# Tuning a nanobody against peptidyl-tRNA hydrolase

The target is a eukaryotic peptidyl-tRNA hydrolase, an enzyme that frees tRNA from attached peptides.

Target sequence: MSASLGLVQYVVVRSDLIAKHGWNVGSLVAQACHACTAAMHRYKDSDDTISYLNDTDHMHKVILGIDGEDKIRDLASLLQSKNVDHYAWLEQPENIITAIATRPYVKEEIKKNFAGLKLLK

Starting nanobody: QVQLQESGGGLVQAGGSLRLSCAVSGSIFNIVSIGWYRQAPGKQREFVASINSNGDTSYRDSVKGRFTISRDNAKNTVYLQMNSLKPEDTAVYYCNALSRPRGSSRDAIMYWGQGTQVTVSS

Here is the predicted structure of the unmutated complex.
Amino acid sequence: MSASLGLVQYVVVRSDLIAKHGWNVGSLVAQACHACTAAMHRYKDSDDTISYLNDTDHMHKVILGIDGEDKIRDLASLLQSKNVDHYAWLEQPENIITAIATRPYVKEEIKKNFAGLKLLK
Amino acid sequence: QVQLQESGGGLVQAGGSLRLSCAVSGSIFNIVSIGWYRQAPGKQREFVASINSNGDTSYRDSVKGRFTISRDNAKNTVYLQMNSLKPEDTAVYYCNALSRPRGSSRDAIMYWGQGTQVTVSS
């Protein structure tokens, strides 16, 4: 049911933190993990989340990079305005958004909100 | 809860200046950033500028050098000084606060004001 329905989790991380702010890969990966775990917990009662977790052998994530505080804030604002369930991870002490993760969705329902972003390399 | 009240919008000729104000009240201890977004008709709301609790500022590339964000902690007010205004700056400007819920949440929750219209005529 879940994987055959095209369920994915979108995850967006600030790739500029490595290139422009001296973060290492482990720190950036930790941000994505934080956002994903927090989103799954917050939306644990959603039917799509339940279906996604009932088929963890086939779970899919779309991992995207975003370049800058202004761009990730644009994305957070857009997702809020479209009522797309997400978690925007606030890293401290920097007080910046470092990653955004949605709950699981059928990909076609939300993919347009991420148009123009590139897969994290 | 956080309440945000914008003021200072209006009609101005291209090349002119305006200063927007955002008065902040309510549960202010949890606010980590205050800033401005704008939305022109038929367009997506877009980030303009922010100032965080550390004093760090951030700007959209298209406004850098023309707009300056600042705050007055005694008045719990954030200002956006907008200079060298262009017709493409015409939009409703919204004050925005990033807050974290009590209890050490890392969720960045956005609060919004009602908006103030800025119209730049050529």
């Amino acid at each position: 049911m879940s994987a055959s329905l095209g369920l994915v989790q979108y995850v967006v991380v600030r790739s500029d933190l490595i290139a422009k702010h001296g973060w290492n890969v482990g720190s950036l990966v930790a941000q994505a993990c934080h956002a994903c775990t927090a989103a799954m917990h917050r939306y644990k009662d959603s039917d799509d989340t339940i279906s996604y977790l009932n088929d963890t052998d086939h779970m899919h994530k779309v991992i995207l990079g975003i370049d800058g505080e202004d761009k990730i804030r644009d994305l957070a604002s857009l997702l809020q305005s479209k009522n797309v369930d997400h978690y925007a991870w606030l890293e401290q002490p920097e007080n910046i958004i470092t990653a955004i993760a949605t709950r699981p969705y059928v990909k076609e329902e939300i993919k347009k909100n991420f148009a123009g972003l590139k897969l994290l390399k | 809860q956080v309440q945000l009240q914008e003021s200072g919008g209006g009609l101005v000729q291209a090349g002119g200046s305006l200063r927007l104000s955002c008065a902040v009240s309510g549960s202010i201890f949890n606010i980590v950033s205050i800033g401005w977004y704008r939305q022109a008709p038929g367009k997506q709301r877009e980030f303009v500028a922010s100032i965080n609790s550390n004093g760090d500022t951030s700007y959209r590339d298209s406004v850098k050098g023309r707009f300056t964000i600042s705050r007055d902690n005694a008045k719990n007010t954030v200002y956006l000084q907008m200079n060298s205004l262009k017709p493409e700056d015409t939009a409703v400007y919204y004050c925005n606060a990033l807050s974290r819920p009590r209890g050490s949440s890392r969720d960045a929750i956005m609060y919004w004001g009602q908006g103030t219209q800025v119209t730049v005529s050529s």

The site spans a helix carrying the target's R73, D74, A76, S77 and Q80, and a strand running from H86 to E91, with N95, I97 and R42 nearby. The nanobody meets the helix largely through framework residues and lays its CDR3 loop along the strand. Numbering is sequential along each chain, without an antibody numbering scheme.

All structures here are computed rather than measured, so every effect on binding is a prediction. Each trial modifies the baseline, the best design so far.

## Trial 1: L98A and S105I

With L98A and S105I in CDR3, the nanobody is predicted to bind far worse. In the baseline, L98 rests against the target's I97 and S105 hydrogen-bonds to the target's Y87. Alanine offers less hydrophobic surface and isoleucine has no hydroxyl, so either could matter. The variant has no reliable modeled pose.

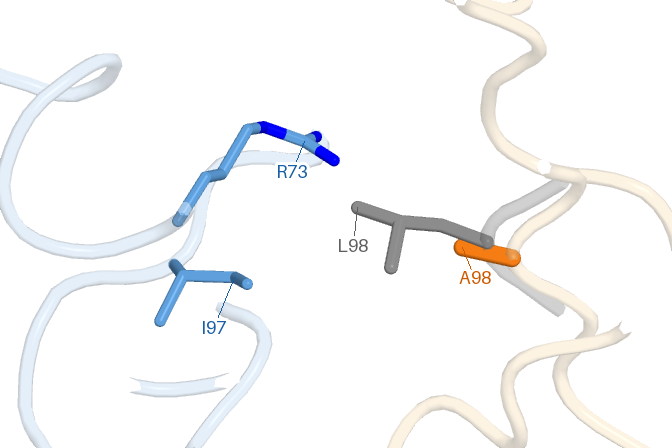
L98A near the target's R73 and I97, with the old side chain gray, the new one orange and target residues blue. Dashes in these pictures mark polar contacts in a single prediction; the text follows the consensus of the predictions, so the two can differ.

## Trial 2: L98E and M110D

Predicted binding is far worse after L98E and M110D. The binder's M110 normally lies against A76 and S77 of the target helix, with its backbone hydrogen-bonded to Q80. Both CDR3 substitutions replace a nonpolar side chain with a carboxylate, which is costly to bury. That may be why no convincing complex emerges.

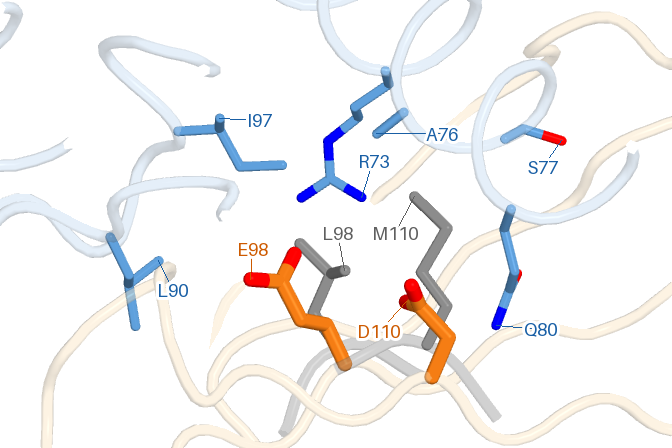
L98E and M110D laid onto the baseline pose, near the target's R73, A76, S77 and I97.

## Trial 3: S58G and L98T

S58G in CDR2, together with L98T, is predicted to bind far worse. Glycine gives up a marginal contact with the target's E69. Threonine trades the I97 contact for a hydrogen bond to the target's R73, while the binder's S33 loses its own bond to that arginine. The new polar contact seems a poor replacement for hydrophobic packing.

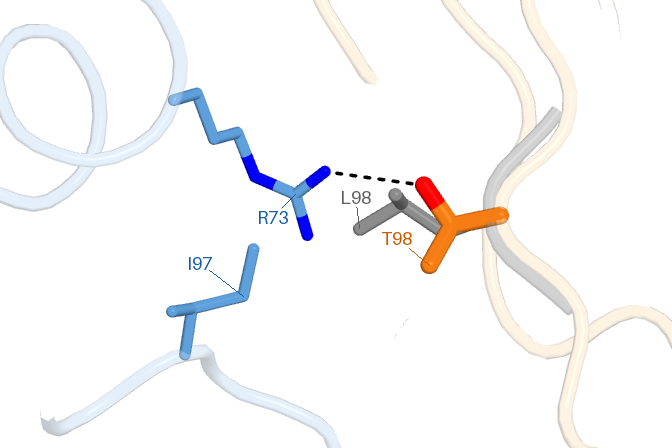
L98T beside the target's R73 and I97.

## Trial 4: R100T and M110Y

The CDR3 pair R100T and M110Y leaves predicted binding about the same. Threonine only grazes the target's L90, whereas arginine lay against L90 and Q92. Tyrosine keeps the A76 contact and leans on Q80 instead of S77, and the binder's A108 loses its backbone bond to the target's A88. These losses do not explain the even result, and the baseline stays.

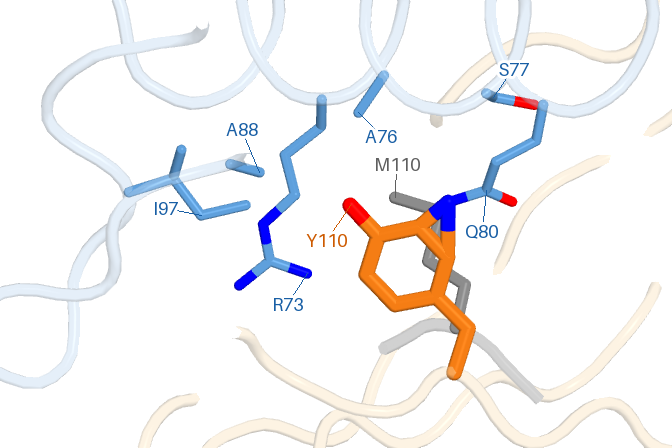
M110Y among the target's A76, S77 and Q80.

## Trial 5: S58H and R106Y

Little changes in predicted binding with S58H and R106Y. Histidine makes fuller contact with the target's E69. In CDR3, tyrosine gives up arginine's salt bridge to E91 but lies along the target's W89, L90 and Q92, preserving the backbone bond to L90. Added packing may offset the lost charge pair. Neither substitution is kept.

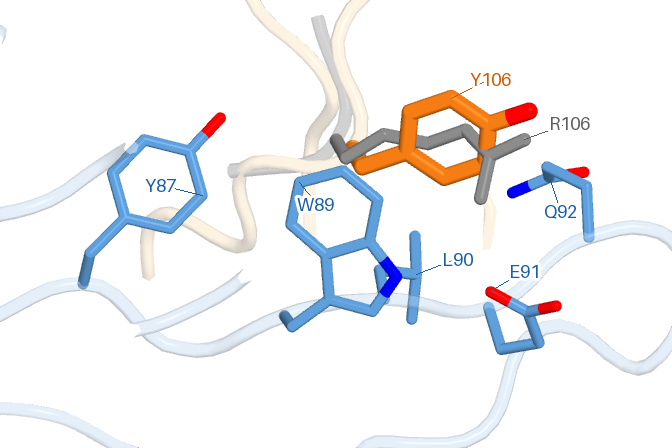
R106Y beside the target's W89, L90, E91 and Q92.

## Trial 6: S50K and R106N

The design carrying S50K and R106N is predicted to bind far worse, and its pose is uncertain. S50, in CDR2, sits at the edge of the target's R73, so lysine could bring crowding and repulsion. Asparagine is probably too short to cover W89 and reach E91 as R106 does.

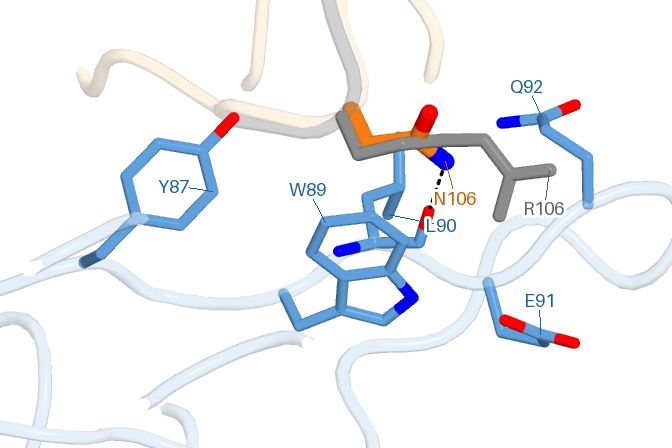
R106N near the target's W89, L90 and E91.

## Trial 7: N54G and M110F

Combining N54G with M110F gives worse predicted binding. In CDR2, glycine loses the hydrogen bond to the backbone of the target's P93. Phenylalanine touches A76 and Q80, much as tyrosine did. The binder's S53 and W112 also lose their bonds to N95 and Q80, so the cost may be spread across the interface.

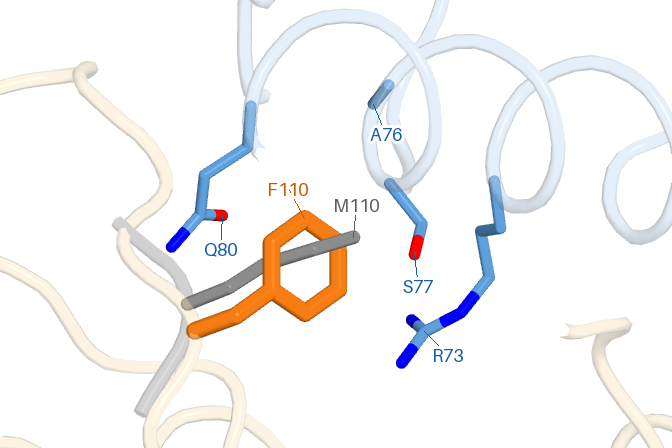
M110F beside the target's A76, S77 and Q80.

## Trial 8: L98D and D107W

L98D and D107W make predicted binding far worse. Aspartate puts a charge where leucine met the target's I97. Tryptophan removes D107's salt bridge to the target's R42 and adds bulk beside Y87. With no dependable pose the causes cannot be separated, though every variant so far that replaces L98 has fared poorly.

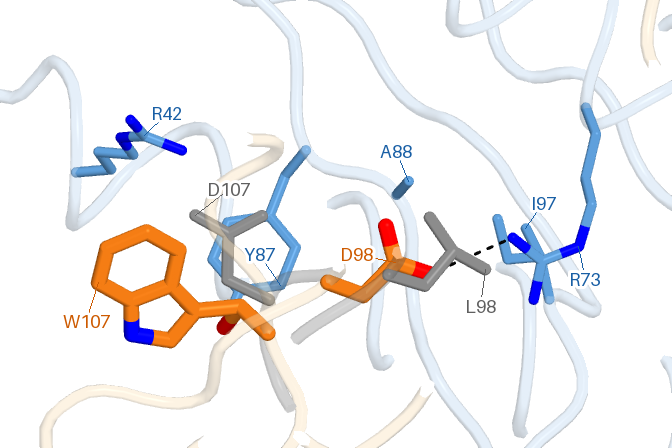
L98D and D107W near the target's R42, R73, Y87 and I97.

## Trial 9: N54Q and M110L

With N54Q and M110L, the nanobody is predicted to bind better. Leucine retains methionine's contacts with the target's A76, S77 and Q80, perhaps filling the same space with less flexibility. Glutamine loses the P93 bond and the binder's S53 loses its bond to N95, while its S104 gains one to Y87. The contacts do not clearly explain the gain. Both substitutions enter the baseline.

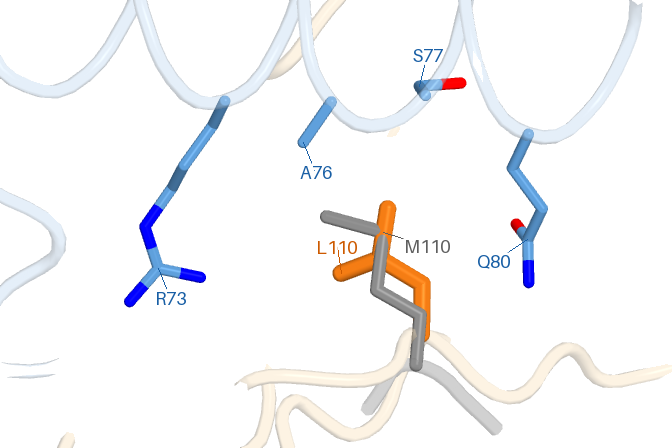
M110L beside the target's A76, S77 and Q80.

## Trial 10: N96K and L110V

Against this new baseline, N96K and L110V are predicted to bind far worse, with no trustworthy pose. N96, at the base of CDR3, brushes the target's R73, so lysine would place like charges close together. Valine is shorter than leucine and may not reach A76 and S77.

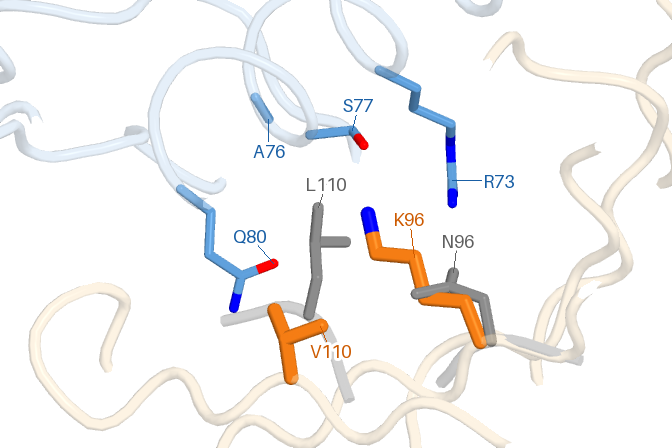
N96K and L110V laid onto the baseline pose, near the target's R73, A76, S77 and Q80.

## Trial 11: S33N and R106F

Far worse binding is predicted for S33N with R106F, and the complex is poorly defined. Asparagine may disturb the hydrogen bond from S33, in CDR1, to the target's R73. Phenylalanine cannot pair with E91, but tyrosine also lacked that salt bridge and was tolerated. This casts some suspicion on S33N.

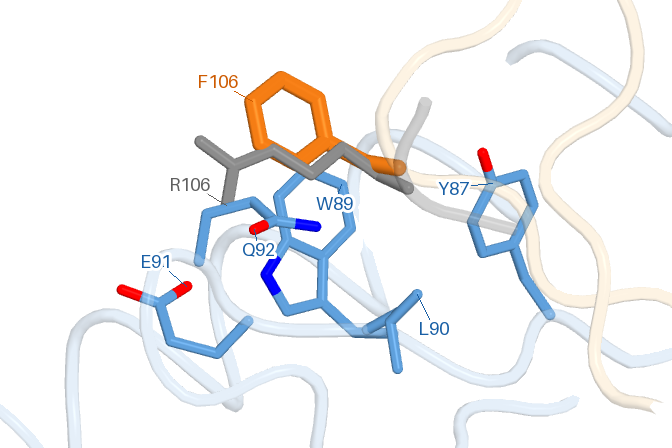
R106F near the target's W89, L90 and E91.

## Trial 12: S105R and L110S

Introducing S105R and L110S leads to far worse predicted binding. Arginine, like the serine it replaces, only skims the target's L90 and Q92. Serine at 110 loses A76 and S77 and scarcely meets Q80. The binder's Y37 also lets go of R73, and A108 loses its bond to A88, suggesting that a small residue at 110 loosens the wider interface.

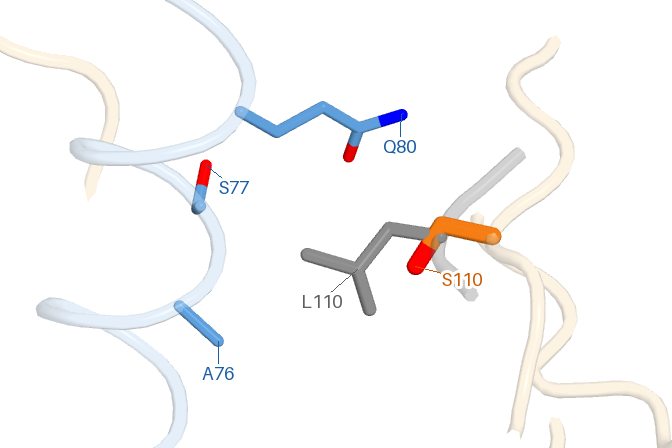
L110S beside the target's A76, S77 and Q80.

## Trial 13: S33T and L110V

The S33T and L110V variant is predicted to bind far worse and has no settled pose. Threonine keeps a hydroxyl, but its methyl group could hinder the bond to the target's R73. Valine again shortens the side chain facing A76 and S77. Its presence in trial 10 as well makes it a suspect, without clearing S33T.

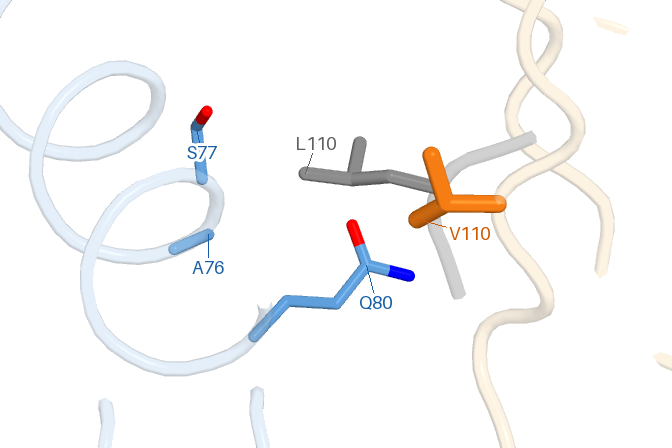
L110V laid onto the baseline pose, near the target's A76, S77 and Q80.

## Trial 14: R106E and A108I

After R106E and A108I, predicted binding is far worse. Glutamate would face the target's E91 with a like charge. The binder's A108 nestles against L90 and I97 while pairing its backbone with A88, and isoleucine may be too large there. No firm pose is available to test either idea.

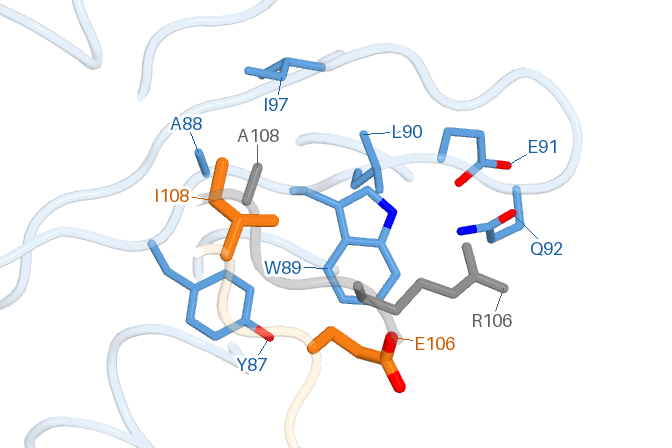
R106E and A108I near the target's A88, L90, E91 and I97.

## Trial 15: S53I and L110E

S53I paired with L110E is predicted to bind far worse, leaving the binder's placement unclear. S53, in CDR2, has no steady target contact to lose. Glutamate brings a charge to the spot where leucine covers the target's A76 and S77, which seems the likelier problem and echoes M110D.

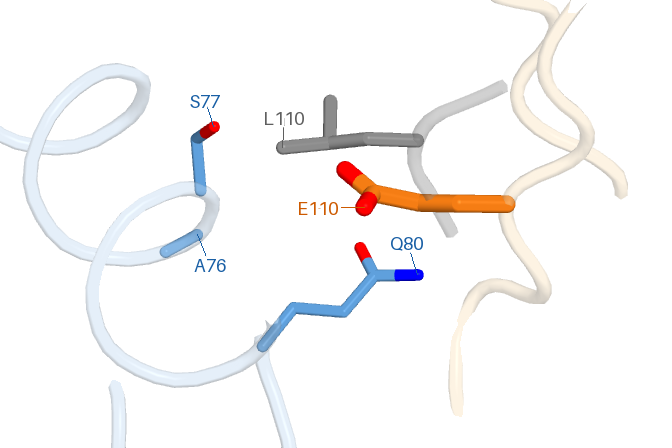
L110E near the target's A76, S77 and Q80.

## Trial 16: N52T and D107Q

With N52T and D107Q, the design is predicted to bind far better. Position 52, in CDR2, makes no steady target contact before or after. Residue 107 gives up its salt bridge to R42, stays against Y87 and gains a backbone hydrogen bond to it. The binder's L110 now also rests on Q80, although S104 and W112 lose their bonds to Y87 and Q80. CDR3 may be better seated, but the contacts do not account for so large a gain. Both substitutions are kept.

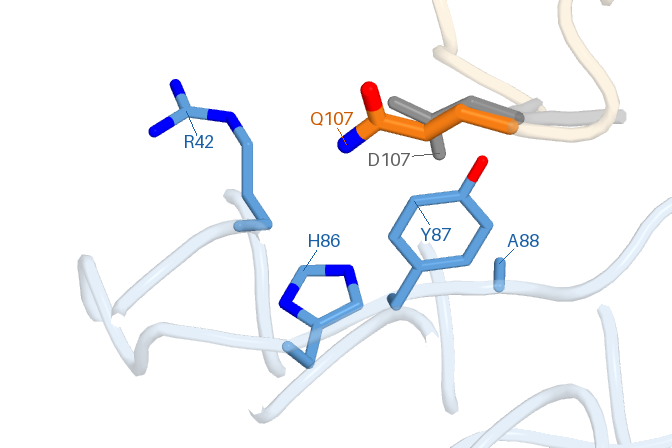
D107Q beside the target's R42, H86, Y87 and A88.

## The resulting design

The best design carries N52T, N54Q, D107Q and M110L. It is predicted to bind far better than the starting nanobody, with a confidently modeled interface.

Final sequence: QVQLQESGGGLVQAGGSLRLSCAVSGSIFNIVSIGWYRQAPGKQREFVASITSQGDTSYRDSVKGRFTISRDNAKNTVYLQMNSLKPEDTAVYYCNALSRPRGSSRQAILYWGQGTQVTVSS

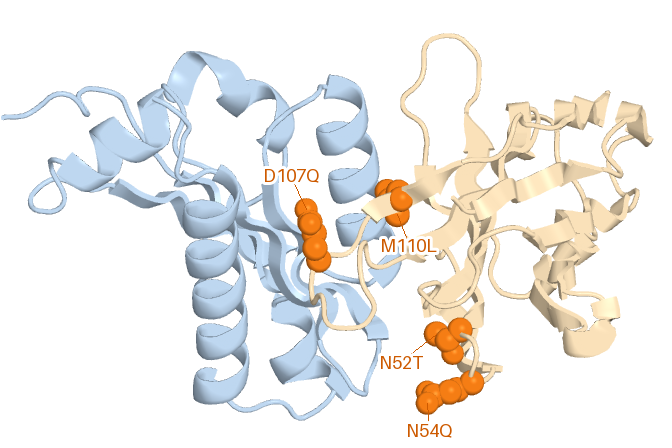
The final complex, with the target pale blue, the binder pale orange and side chains that differ from the start as orange spheres.

## What this target wants

Substitutions always came in pairs, so preferences at single positions are inferences. Along the target strand, the predictions favor a CDR3 that pairs its backbone with A88 and L90. That goes with a small alanine at binder position 108 and a long side chain at 106 covering W89, preferably arginine, though tyrosine is tolerated. Neutral glutamine suits 107, where the R42 salt bridge appears dispensable.

The favored hydrophobic anchors are leucines at binder positions 98, against I97 and R73, and 110, against A76, S77 and Q80. Around the target's R73 and D74, the best design retains S33 and the framework residues Y37, F47 and R60, though the framework was never varied. Direct contacts from binder positions 53 and 54 seem optional.

The predictions disfavor small or acidic residues at 98 and 110, short polar or acidic ones at 106, extra bulk at 33 or 108, and lysines next to the target's R73.